Q: A glutamate on one of the target's helices faces a row of binder arginines. The target is a Costars domain-containing protein from Rhabditida, possibly a single domain of it, and the partner is an 80-residue minibinder.

Target sequence: MTIVSPMWIPKIAPCFPKHIEREMVQVCEVIVEYGRVSKRTGQVAIQFGELFRVYQFISDKVVGMLLRARKHKMVDFEGEMLFQRRDEEVVITLLWTPEQIAAALAK

Starting binder: SPEEKRREEAWEELRGLRRAIRRILKRLLKQGINLKKNKKRVLKRIRRRMRKRFPGISPEVIRRIAKDLIKNVAKEAAAQ

Co-folded model of the target and the binder:
Amino acid sequence: MTIVSPMWIPKIAPCFPKHIEREMVQVCEVIVEYGRVSKRTGQVAIQFGELFRVYQFISDKVVGMLLRARKHKMVDFEGEMLFQRRDEEVVITLLWTPEQIAAALAK
Amino acid sequence: SPEEKRREEAWEELRGLRRAIRRILKRLLKQGINLKKNKKRVLKRIRRRMRKRFPGISPEVIRRIAKDLIKNVAKEAAAQ
Repeated sequence: MTIVSPMWIPKIAPCFPKHIEREMVQVCEVIVEYGRVSKRTGQVAIQFGELFRVYQFISDKVVGMLLRARKHKMVDFEGEMLFQRRDEEVVITLLWTPEQIAAALAK
Repeated sequence: SPEEKRREEAWEELRGLRRAIRRILKRLLKQGINLKKNKKRVLKRIRRRMRKRFPGISPEVIRRIAKDLIKNVAKEAAAQ
């Protein structure tokens, strides 16, 4: 099988200022603060249950923010939806880099 | 690798900045200071201190994080 890499395939832009709401960036910041860095991948991750508990003093819309953040490839997690009791152990993985977060915060 | 080390240091710096700001805000609350009524003065103090402690982080990043944390910490205090 031959792998072809089209030269026009766009890379992700350095930031998404219009499509990236401040609340989605804050989700990333909270994941960084309370999550753990994987030595294998260098990515930060946190279980949904732990993130939900921390978020009670930030916003009651954390599931909606996570779904939107996943759509923008800022985070990843399994499942179509997240429910408090059912999905406590679902891992939320941060896909954005420290540079992407900083760039979004600076704008 | 050097890239992995740089990334881990960046994570630690972002985490440290948020924790340092939160610590200042909680101390001000213990002193009886209303964070929302004194938002400008609180923000100025945080920016000054964090620029000294975290010289590699741009003032714009410090400002944005501080504004968000003032709101979040004030909300937490009101709920308690």

A: That glutamate is target E33, which meets binder helix 1, while helix 3 reaches target L105 and F57. All structures and binding effects here are computed, with none measured. Each variant is compared with the parent sequence, the best design so far.

Q: In helix 1, binder A10 rests on target P98 and binder R22 forms a salt bridge with target E33. Does A10S with R22Q weaken or strengthen association?

A: It is predicted to weaken it greatly. S10 still touches P98, Q22 only hydrogen-bonds to E33, and binder R19 loses close contact with E33. Neither substitution can be blamed separately.

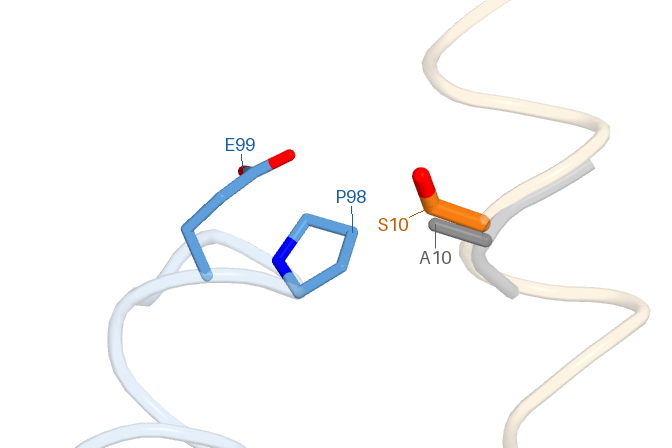
A10S near target P98 and E99, with the old side chain gray, the new one orange and target residues blue. Dashes in these pictures mark polar contacts in a single prediction; the text follows the consensus of the predictions, so the two can differ.

Q: Binder R18, also in helix 1, forms salt bridges with target E29 and E33. Would R18E disrupt binding?

A: Yes, severely in the prediction, and no reliable pose emerges. A carboxylate facing these glutamates probably turns attraction into repulsion.

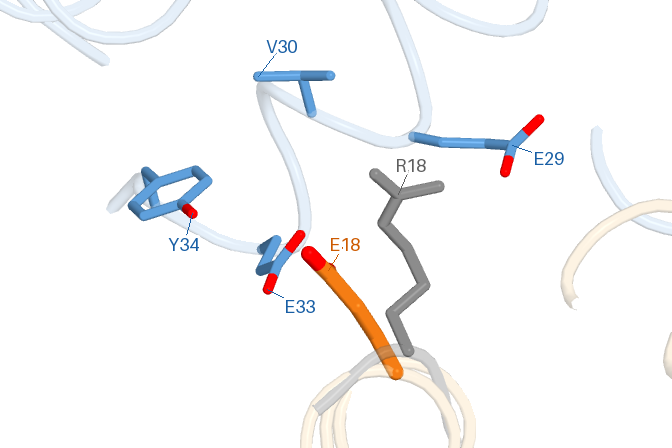
R18E laid onto the parent's pose, near target E29 and E33.

Q: Binder R64 in helix 3 lies against target L105 and the like-charged target R22. Is R64Y an improvement?

A: No, it is a large predicted step backward, with no dependable placement. Removing a seemingly unfavorable charge does not help, and these contacts don't explain why.

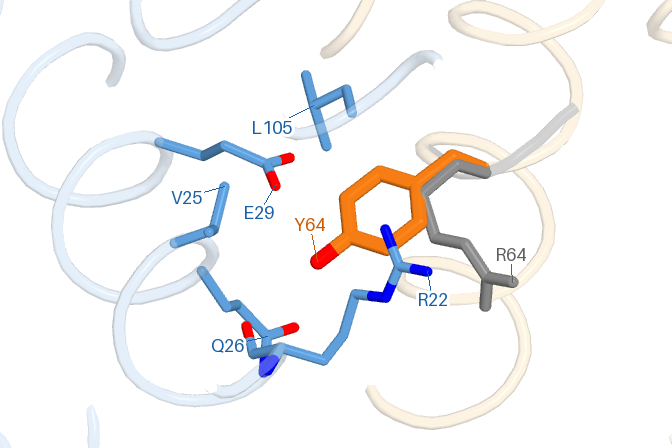
R64Y laid onto the parent's pose, near target R22 and L105.

Q: Binder E4, early in helix 1, has no lasting target contact. Is E4L tolerated without loss of affinity?

A: Yes, and predicted affinity even improves. L4 settles against target loop residue T41, plausibly adding nonpolar contact where glutamate offered little. E4L joins the parent sequence.

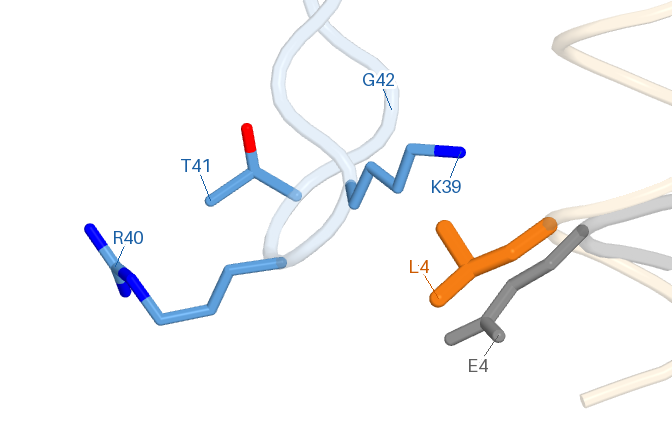
E4L beside target K39, R40 and T41.

Q: Binder N72 in helix 3 hydrogen-bonds to target Q26 and touches target I58. Does N72Q hurt binding?

A: Yes, modelled binding suffers. Q72 keeps I58 but loses the Q26 bond, although binder R64 gains one to target L105's backbone. The longer side chain probably puts its amide out of register.

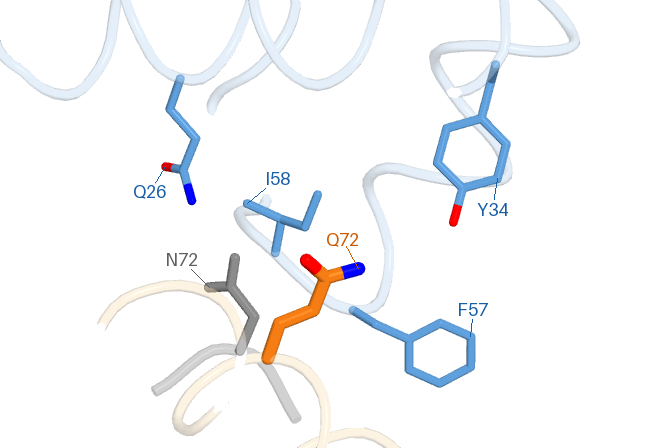
N72Q near target Q26 and I58.

Q: Binder R22 pairs with target E33, and binder K75 in helix 3 bonds to target I58's backbone. Does R22F with K75M weaken or strengthen association?

A: Neither, by prediction, so the parent stays. F22 finds no stable contact, while M75 leans on target F57. Binder R19 takes up a salt bridge with E33 and binder E76 bonds to target Y34, but binder R18 lets go of target E29. Gains may offset losses, and binder R22 looks replaceable in this context.

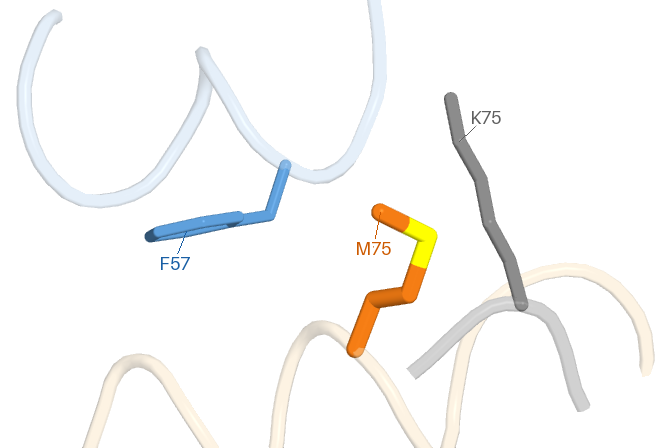
K75M near target F57, with the old binder laid onto the new pose.

Q: Binder R15 in helix 1 hydrogen-bonds to the backbone of target V32, E33 and G35. Would R15E, with K75R at the I58 contact, disrupt binding?

A: Yes, predicted binding is badly disrupted and the pose is uncertain. Glutamate cannot donate those bonds and brings negative charge near E33, a likely cause, though K75R may contribute.

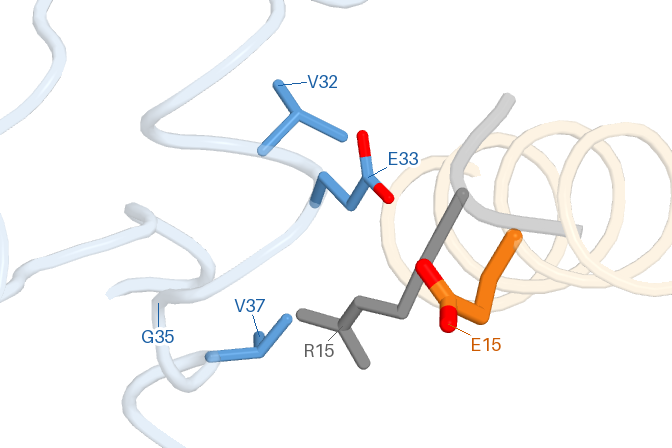
R15E near target V32, E33 and G35.

Q: In helix 3, binder V61 touches target L105 and A106, and binder R64 touches L105. Is V61I with R64Y an improvement?

A: No, it is computed to be far worse, without a trustworthy pose. R64Y alone does likewise, so this says little about V61I.

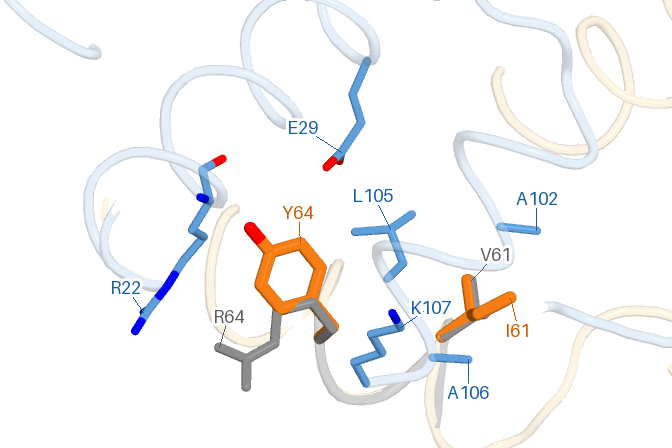
V61I and R64Y laid onto the parent's pose, near target R22, L105 and A106.

Q: Is R64M, at that same contact with target L105, tolerated without loss of affinity?

A: No, much predicted affinity is lost, and the binder has no convincing placement. Methionine is long and flexible, so tyrosine's bulk is unlikely to be the whole problem. Arginine's charge or hydrogen bonding may matter.

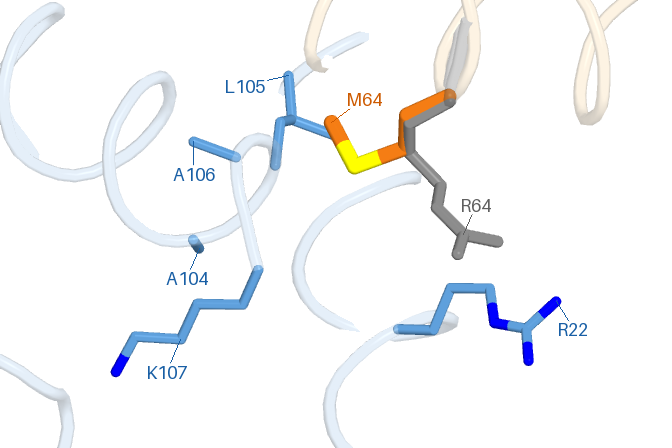
R64M laid onto the parent's pose, near target R22, L105 and K107.

Q: Back to binder R18, lying across target E29 and E33. Does R18K hurt binding?

A: Yes, modelled binding suffers greatly. K18 keeps the salt bridges but no longer lies against E29, and binder R15 and R19 lose contacts with E33. Charge alone seems insufficient: arginine's broad, flat tip may organize this cluster.

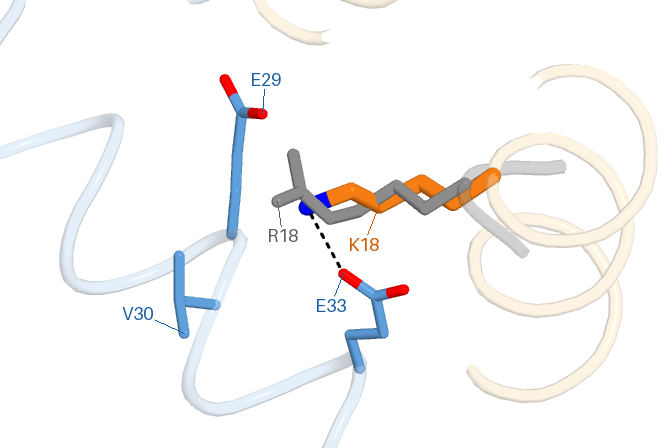
R18K near target E29 and E33.

Q: Binder W11 in helix 1 covers target V32, V37, V44, L94, T97, P98 and I101, and bonds to the backbone of target G42. Does W11L weaken or strengthen association?

A: It is predicted to do neither, and the parent stays. L11 retains the valines and P98, while binder L14 picks up I101. A smaller hydrophobic residue apparently suffices, perhaps because its neighbor compensates.

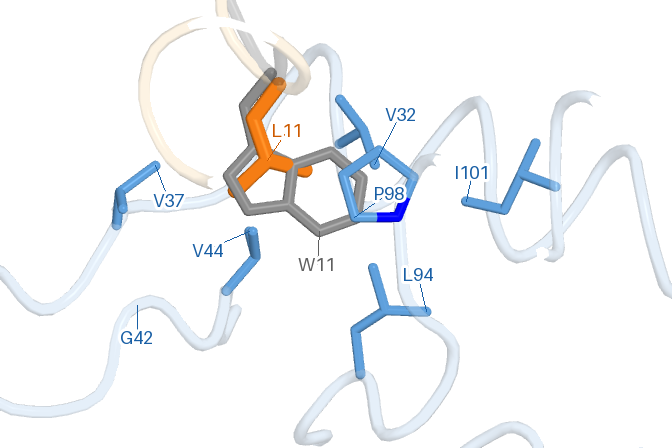
W11L among target V32, V37, V44, P98 and I101.

Q: Binder R15 holds the target backbone around E33, and binder R19, a turn further along, also bonds to E33's backbone. Would R15Y with R19K disrupt binding?

A: Yes, heavily in the prediction. Y15 merely touches E33 and K19 has no persistent contact. Losing the backbone bonds probably matters, though the substitutions' shares are unknown.

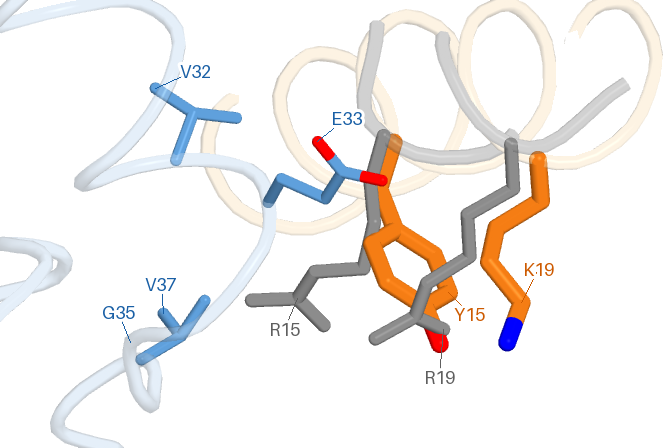
R15Y and R19K near target V32, E33 and G35.

Q: Binder L4 touches target T41, and binder N72 meets target Q26 and I58. Is L4I with N72Q an improvement?

A: No, it is a predicted step backward. I4 keeps T41, while Q72 again lacks the Q26 bond. N72Q alone is also worse, so L4I need not be responsible.

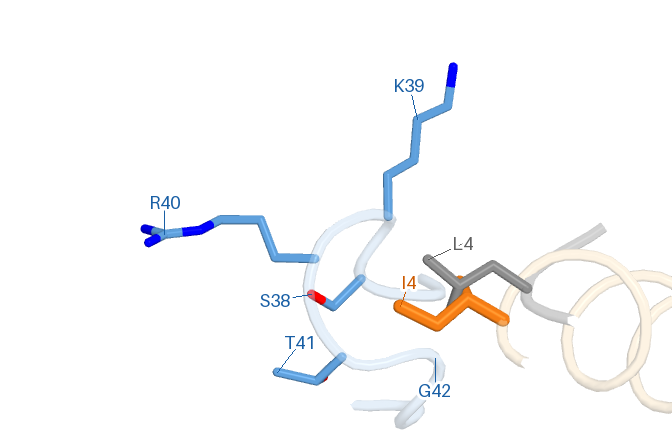
L4I beside target R40 and T41.

Q: Binder R15 bonds to the target backbone, and binder E60 in helix 3 touches target A106. Is R15H with E60M tolerated?

A: No, predicted affinity falls sharply. M60 still meets A106, but H15 keeps only the backbone bond to target V32, and binder R19 releases target E33. Histidine may be too short, though its effect isn't isolated.

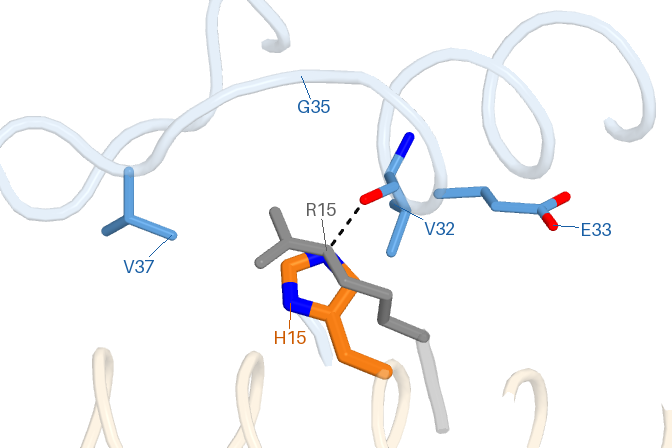
R15H near target V32, E33 and G35.

Q: At those same backbone and A106 contacts, does R15F with E60V hurt binding?

A: Yes, computed binding suffers badly. V60 keeps A106, while F15 lies against target V32 and V37, and its ring cannot make arginine's hydrogen bonds. Nonpolar contact seems a poor replacement, although E60V could share the blame.

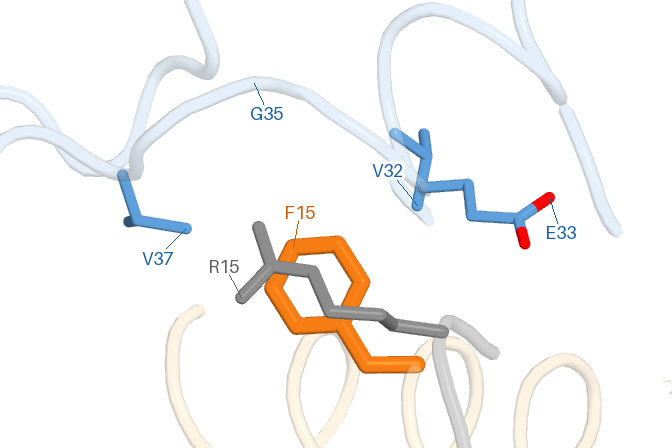
R15F near target V32, E33 and V37.

Q: Binder E8 in helix 1 only grazes target V37, S38 and K39, while binder W11 covers the hydrophobic patch. Does E8I with W11I weaken or strengthen association?

A: It is predicted to strengthen it, and both enter the parent sequence. I8 lies along K39, I11 contacts target V37, V44 and P98, and binder L14 reaches target I101, while binder R7 leaves target G42. The nonpolar side chains may fit more snugly together, but neither earns separate credit.

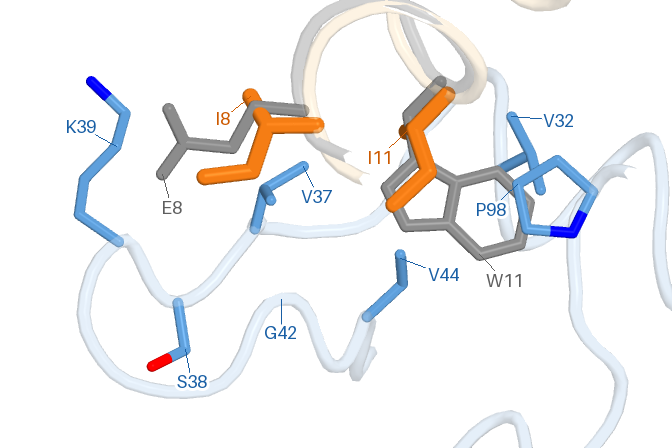
E8I and W11I near target V37, K39, V44 and P98.

Q: Binder R15 retains its backbone bonds, and binder R64 now bonds to the backbone of target L105 and K107. Would R15N with R64Y disrupt binding?

A: Yes, the predicted loss is large, with no credible pose. Both arginines may anchor the binder to the target backbone, but R64Y is damaging even alone, so R15N's part is unclear.

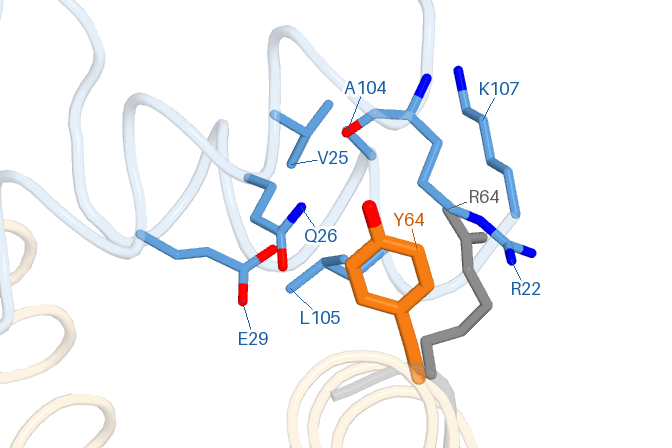
R64Y laid onto the parent's pose, near target R22, L105 and K107.

Q: Which design is best overall?

A: The one carrying E4L, E8I and W11I. It is predicted to bind far better than the start, with a confidently modelled interface.

Final binder: SPELKRRIEAIEELRGLRRAIRRILKRLLKQGINLKKNKKRVLKRIRRRMRKRFPGISPEVIRRIAKDLIKNVAKEAAAQ

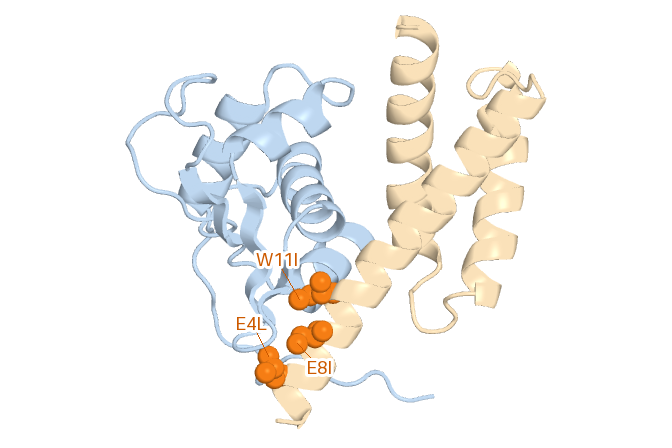
The final complex, with the target pale blue, the binder pale orange and side chains that differ from the start as orange spheres.

Q: What does this target want from a binder?

A: The predictions favor arginine at binder position 18, facing target E29 and E33, where even lysine falls short. They also favor R15 against the backbone from target V32 to G35, though it is only ever replaced alongside another substitution. Binder R19 and R22 add to this cluster, with R22 apparently less essential.

On helix 3, they favor binder R64 beside target L105 and K107, and the short amide of binder N72 for target Q26. Nonpolar side chains suit the start of helix 1: leucine at 4 against target T41, and isoleucines at 8 and 11 together against target K39, V37, V44 and P98, where tryptophan is unnecessary.

The predictions argue against acidic residues facing target E33, lengthening binder position 72, and trading the arginines at 15 or 64 for aromatic or nonpolar side chains, even where a nearby like charge makes arginine look misplaced.